# Mutating a minibinder against translation initiation factor SUI1

The target was translation initiation factor SUI1 from Piroplasmida.

Target sequence: MPLEFDITGVTDPFSHSGGSEKGRNNCSSNFVHIRNQQRNGRKSVTTVQGLQDTLDLKKVVRALKKEFSCNGTVISHPEYGPIIQLQGDKRHDVVNFLERENLCSSDQIRLHGA

Starting binder sequence: QNYDAADVADNFSMAILAGEEEEENPEEGRKRREKIFLEILDYMSLKELIELYKDMKDAYKYEEEMLIPPEAAKEMERLIEILKRKIIEKLSQ

Backbone model:
Amino acid sequence: MPLEFDITGVTDPFSHSGGSEKGRNNCSSNFVHIRNQQRNGRKSVTTVQGLQDTLDLKKVVRALKKEFSCNGTVISHPEYGPIIQLQGDKRHDVVNFLERENLCSSDQIRLHGA
Amino acid sequence: QNYDAADVADNFSMAILAGEEEEENPEEGRKRREKIFLEILDYMSLKELIELYKDMKDAYKYEEEMLIPPEAAKEMERLIEILKRKIIEKLSQ
Repeated sequence: MPLEFDITGVTDPFSHSGGSEKGRNNCSSNFVHIRNQQRNGRKSVTTVQGLQDTLDLKKVVRALKKEFSCNGTVISHPEYGPIIQLQGDKRHDVVNFLERENLCSSDQIRLHGA
Repeated sequence: QNYDAADVADNFSMAILAGEEEEENPEEGRKRREKIFLEILDYMSLKELIELYKDMKDAYKYEEEMLIPPEAAKEMERLIEILKRKIIEKLSQ
């Protein structure tokens, strides 16, 4: 049987579009995905994907950088839209920030790999 | 000065992405980052430079999969090329 031997990486960092996604964002719940991904050897990045496009993400990133004392930015992915990148593993800190600032509901948050 | 290769690769990868996205004058930013990068390389041993090369290639591969803007990708490639030349220079000493 030709089995996809990448079963350990069943989902790539941003292919959460499996069976639950009906469209990018309008036909299904708009989830906020928070991941920690290795960028090089011992270093990782926290990504935040799916925040509402009505938010000023530059302002959000500025607040995150100040509060977590880390560098970060927003990148524009052609398929996944704007993605916040933060140095290091800030997944739990980001969850707390998003809930505290009411930037999304707790039900929207998908914390990966924690 | 003690420069850890993984830290340098991580910091420059993020600085490039942030700079190309946010700076009003991207050309000045590129020149500033390149100057700082060159200064850091002068303090690194051949072993550390080789480790940095591997770490920067890994970071570039990650960001390439993120489909980063062409100008950021180009800057990462340029810094990697500068580093490669520095390694070759050290090998020829």

All structures and mutation effects below were predicted by computer, not measured.

## Round 1: D7Y, D10Y, D55H

After D7Y, D10Y and D55H, the binder was predicted to hold the target far more loosely than the starting design did. That design remained the template, meaning the best so far and the base for the next mutations.

In the binder's helix 1, Asp7 had formed a salt bridge with target Lys43, and Asp10 another with target Arg39. Binder Asp55, in helix 3, had rested against target Asn40. The variant could not be placed reliably, plausibly because tyrosines supply no negative charge for those basic partners.

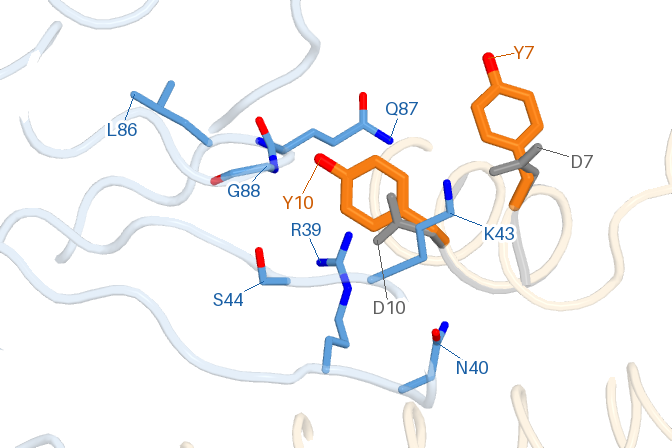
D10Y and D7Y overlaid on the earlier pose, with old side chains in gray, new ones in orange, and target residues including Arg39, Lys43 and Gln87 in blue. These views use one predicted model apiece and draw its polar contacts as dashes; the description keeps to bonds found in a majority of the models.

## Round 2: E20Y, D55N, Y62F

The E20Y, D55N and Y62F mutations boosted predicted affinity, and this variant became the template.

Binder Asn55 still lay against target Asn40, but added hydrogen bonds to it and to the backbone of target Gly41. An amide can donate hydrogen bonds where a carboxylate cannot, which may explain the gain. Binder Phe62 gave up the tyrosine's hydrogen bond to target Gln37 while staying packed against Gln37, Arg39 and Val45. Binder position 20 made no lasting contact before or after.

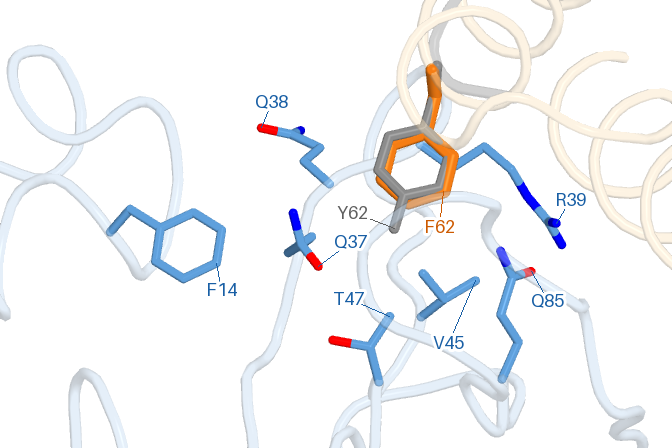
Y62F beside target Gln37, Arg39 and Val45.

## Round 3: M14I, N55A, F62R

Compared with the template, the binder carrying M14I, N55A and F62R showed a large loss of predicted affinity and was dropped.

No dependable bound structure emerged. Binder Met14 had reached from helix 1 across target Asn71, Gly72, Gln85 and Gln87, a surface that a shorter, branched isoleucine may fit poorly. Alanine could not keep binder Asn55's side-chain hydrogen bonds, and binder Arg62 would have brought positive charge up to target Arg39.

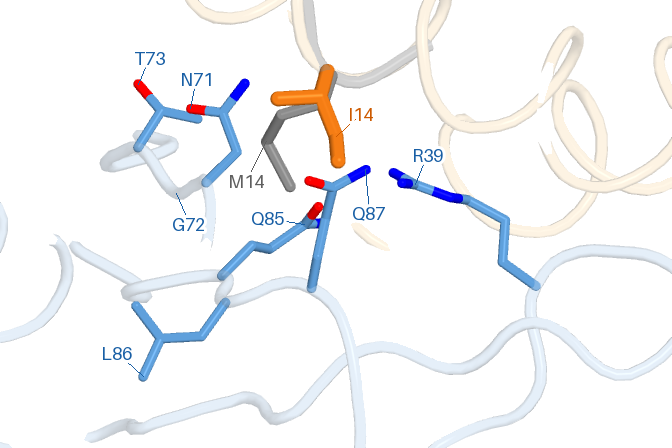
M14I overlaid on the earlier pose, near target Asn71, Gly72, Gln85 and Gln87.

## Round 4: N55D, K74E

For the variant with N55D and K74E, the predicted strength of binding shrank, so the template stood.

Back as aspartate, binder residue 55 still touched target Asn40 but lost its hydrogen bonds to Asn40 and Gly41. Binder position 74, in helix 4, had no persistent contact with either side chain. This supported the case for the amide at 55, although an indirect effect of K74E could not be excluded.

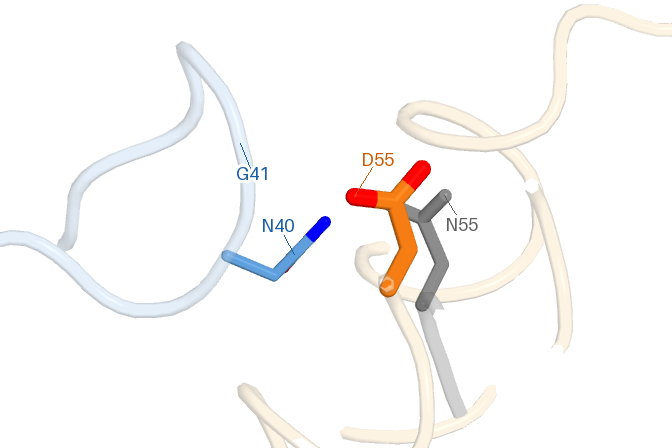
N55D next to target Asn40 and Gly41.

## Round 5: A6R, N55E, I68Y

In the prediction, A6R, N55E and I68Y appeared to compromise binding severely, and none was kept.

Binder Ala6 had sat against target Lys43, with a backbone hydrogen bond to target Asn40, while binder loop residue Ile68 only grazed target Ile75. The variant's placement was uncertain. Arginine may have been too bulky and positive next to that lysine, and glutamate lacked the amide donor of binder Asn55.

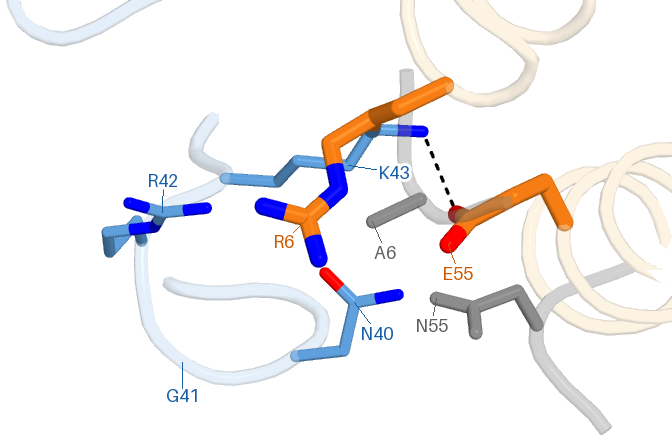
A6R and N55E around target Asn40, Gly41, Arg42 and Lys43.

## Round 6: D10M, D58G

After D10M and D58G, the binder was expected to grip the target much more loosely than the template, which was retained.

Besides pairing with target Arg39, binder Asp10 had hydrogen-bonded to target Gln87, and methionine suits neither job. Glycine removed binder Asp58's packing against target Asn40 and may have loosened helix 3. Either change could explain why no convincing complex formed.

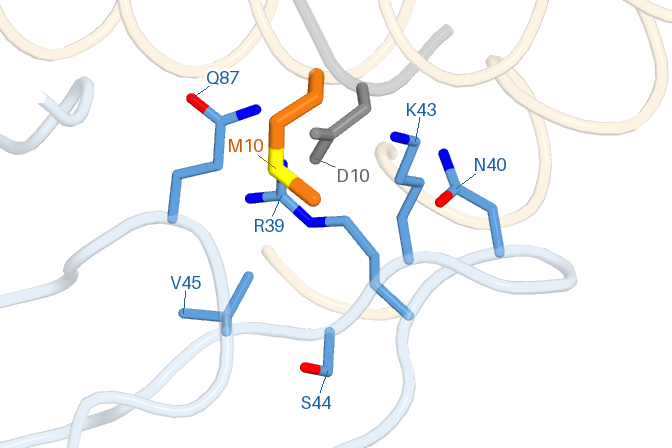
D10M among target Arg39, Lys43 and Gln87.

## Round 7: D10W, E21Y

The D10W and E21Y mutations sharply compromised computed affinity and were discarded.

The variant found no well-defined position on the target. Binder Glu21, in helix 1, had only brushed target Lys58, Thr73 and Val74. The likelier cause was therefore at binder position 10, where a large neutral ring replaced a small acid beside target Arg39 and Lys43.

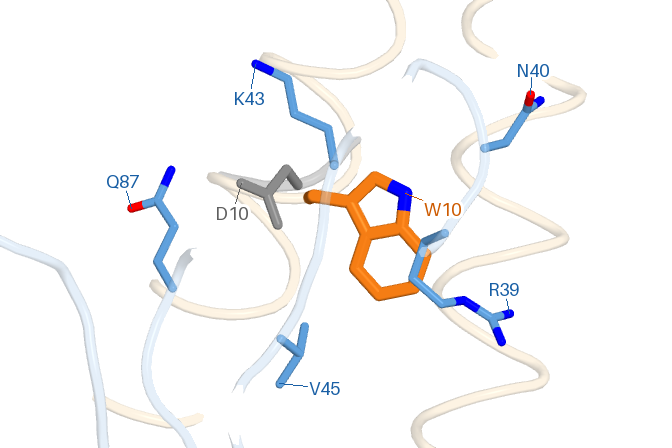
D10W with target Arg39, Lys43 and Gln87.

## Round 8: A59R, F62W

Relative to the template, the binder with A59R and F62W showed a steep fall in modelled affinity and was set aside.

Binder Ala59 and Phe62, both in helix 3, had nestled against target Arg39. With no trustworthy pose to inspect, crowding was a reasonable guess: both replacements were larger, and the new arginine could also have repelled the target's.

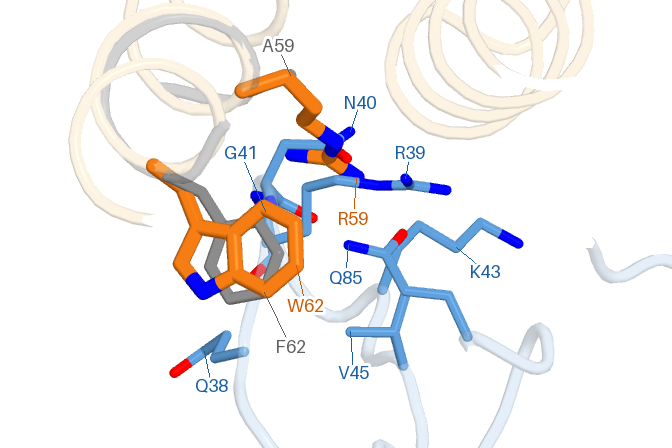
F62W and A59R overlaid on the earlier pose, by target Arg39, Asn40 and Val45.

## Round 9: E63M, E65A

For the E63M and E65A variant, predicted binding strength shrank greatly, leaving the template unchanged.

Binder Glu63 had given target Arg39 an acidic partner from helix 3 and hydrogen-bonded to target Gln85. Binder Glu65 had hardly reached target His77. The variant did not dock convincingly, more probably because of the lost carboxylate at 63.

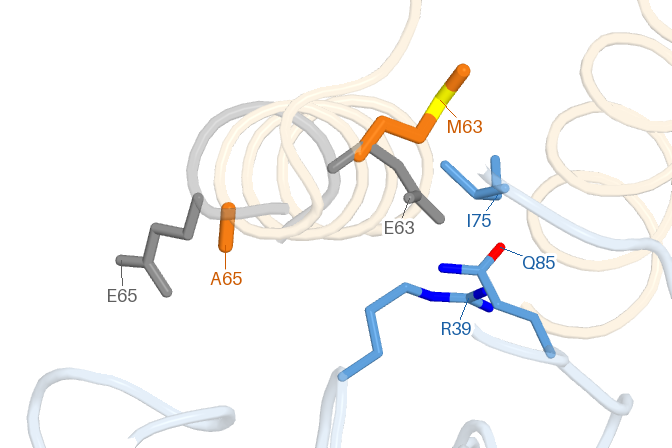
E63M and E65A with target Arg39, Ile75 and Gln85.

## Round 10: D10Q, E21D, E63S

As modelled, D10Q, E21D and E63S appeared to weaken binding drastically and were not carried forward.

This set shortened the binder's peripheral Glu21 and removed both of its acids that had paired with target Arg39. Glutamine and serine can still form hydrogen bonds, yet no reliable pose resulted, suggesting that polarity without charge was not enough here.

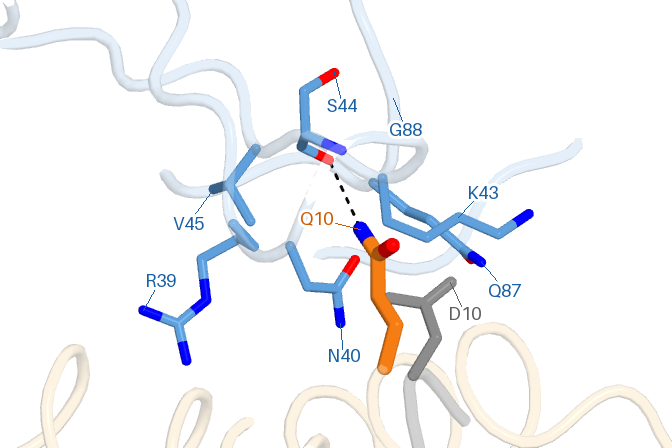
D10Q near target Arg39, Lys43 and Gln87.

## Round 11: D58S, A59I, M66V

After D58S, A59I and M66V, the binder's predicted hold was far looser than the template's, so these helix 3 mutations were dropped.

Binder Ser58 traded packing against target Asn40 for a hydrogen bond to the target's Arg39 backbone, and binder Ile59 touched Arg39 but no longer Asn40. Binder Ala6 also lost its hydrogen bond to that asparagine, and binder Asn55 its packing there. Binder Val66 met target Phe14, whereas methionine had reached target Ile83. The disturbance around target Asn40 may have accounted for much of the loss.

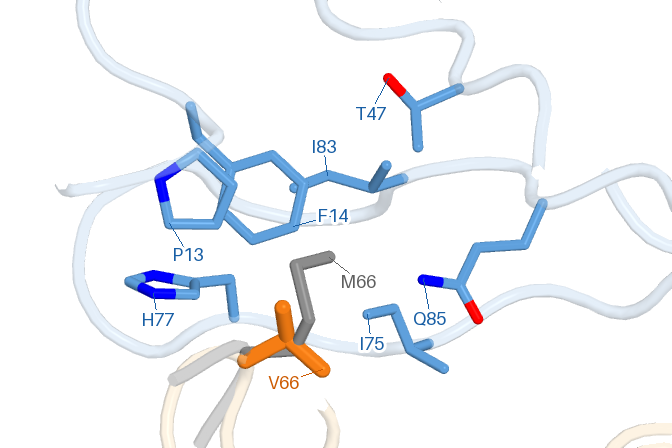
M66V amid target Phe14, Ile75, His77 and Ile83.

## Round 12: A18E, L67G

The A18E and L67G mutations raised predicted affinity, and both entered the template.

Binder Ala18, in helix 1, had scarcely touched target Thr73. The longer, charged glutamate formed a salt bridge with target Lys65, lay against Asn71 and Gly72, and hydrogen-bonded to the Gly72 backbone.

In the binder's loop, Gly67 gave up leucine's packing against target His77 and Pro78, while binder Glu65 gained a backbone hydrogen bond to that histidine. The new acid offered the more obvious explanation, but a more flexible loop may also have helped.

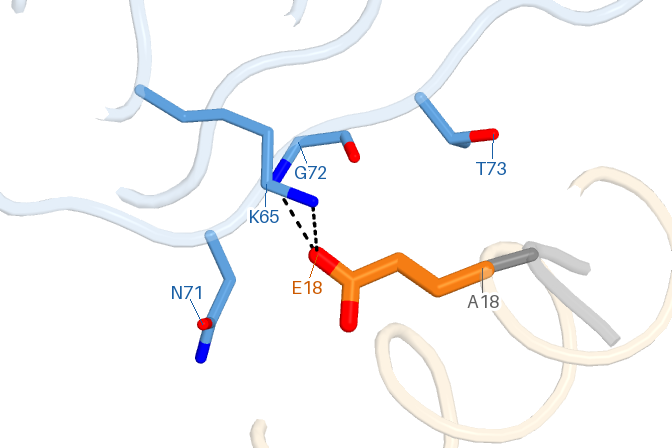
A18E facing target Lys65, Asn71, Gly72 and Thr73.

## Round 13: E18H, M66I, G67L

Against the new template, the binder carrying E18H, M66I and G67L showed a large loss of expected affinity and was not kept.

Its position on the target was unresolved. Histidine could not replace binder Glu18's salt bridge to target Lys65, and isoleucine may have fitted target Ile83 less well than binder Met66 had. Leucine at binder position 67 had been compatible with docking earlier, making it a weaker suspect.

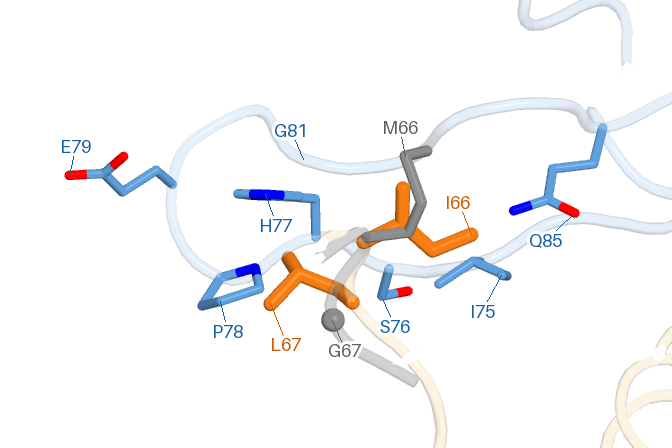
M66I and G67L overlaid on the earlier pose, alongside target Ile75, His77 and Pro78.

## Round 14: E21N, A59V

For the E21N and A59V variant, predicted binding persisted at about the same strength, and the template stayed.

In this template, binder Glu21 formed a salt bridge with target Lys58. Asparagine exchanged it for hydrogen bonds to target Thr73 and the Val74 backbone, possibly an even trade. Binder Val59 kept alanine's contacts with target Arg39 and Asn40, suggesting room for a slightly larger side chain.

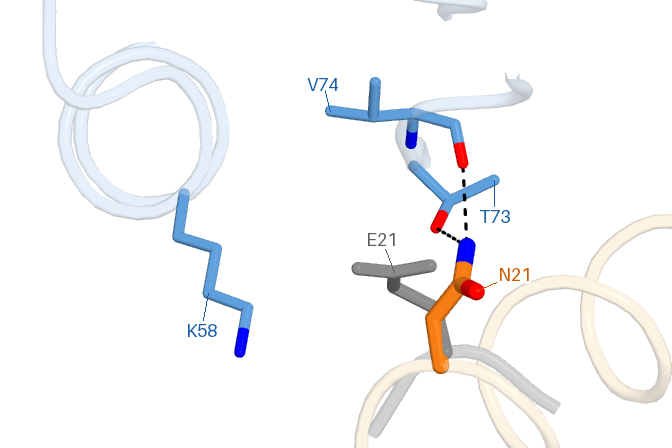
E21N beside target Lys58, Thr73 and Val74.

## Round 15: E21N, E64K

By prediction, E21N with E64K appeared roughly neutral, and neither was adopted.

Binder Asn21 again swapped the salt bridge for hydrogen bonds to target Thr73 and Val74. Binder position 64, in helix 3, had no stable target contact with either charge, probably explaining why the reversal was tolerated.

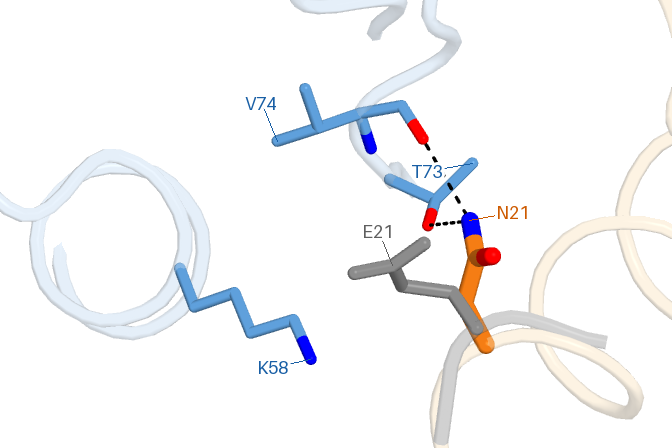
E21N with target Lys58, Thr73 and Val74 around it.

## Round 16: E21N, E63D

After E21N and E63D, the binder was predicted to hold on about as tightly as the template, which again remained.

Binder Asn21 repeated its hydrogen bonds. The shorter binder Asp63 lost glutamate's hydrogen bond to target Gln85 and its packing against target Arg39, but preserved the salt bridge. Alongside rounds 9 and 10, this suggested that charge mattered more than length at 63. New contacts from binder Met66 to target Ile75 and His77 may also have offset losses.

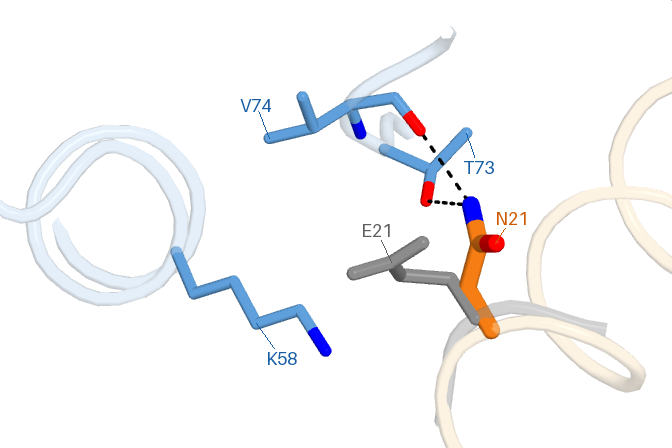
E21N near target Lys58, Thr73 and Val74.

## What SUI1 wants from a binder

The best design came from round 12. It carried A18E, E20Y, D55N, Y62F and L67G, and its predicted binding was far better than the starting design's.

Final binder sequence: QNYDAADVADNFSMAILEGYEEEENPEEGRKRREKIFLEILDYMSLKELIELYKNMKDAYKFEEEMGIPPEAAKEMERLIEILKRKIIEKLSQ

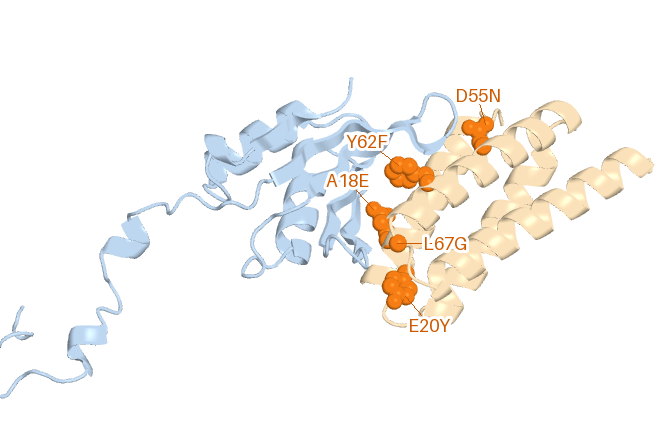
The final complex, with the target in pale blue, the binder in pale orange and side chains that differ from the start as orange spheres.

Because mutations always came in groups, the preference at any single position is an inference. The predictions favor acids on binder helices 1 and 3 facing the target's basic residues: Asp10 and Glu63 (or Asp63) for target Arg39, Asp7 for target Lys43, and Glu18 for target Lys65, which binder Glu22 also engages. They also favor an amide at binder position 55 to hydrogen-bond with target Asn40 and Gly41.

For packing, the favored binder keeps small residues at 6 and 59, phenylalanine at 62 against target Gln37, Arg39 and Val45, and flexible methionines at 14 and 66. It tolerates asparagine at 21, valine at 59, lysine at 64 and glycine at 67.

The predictions argue against removing the binder's negative charge at 10 or 63, replacing its Asn55, putting branched side chains at 14 or 66, or placing arginine next to target Arg39 and Lys43.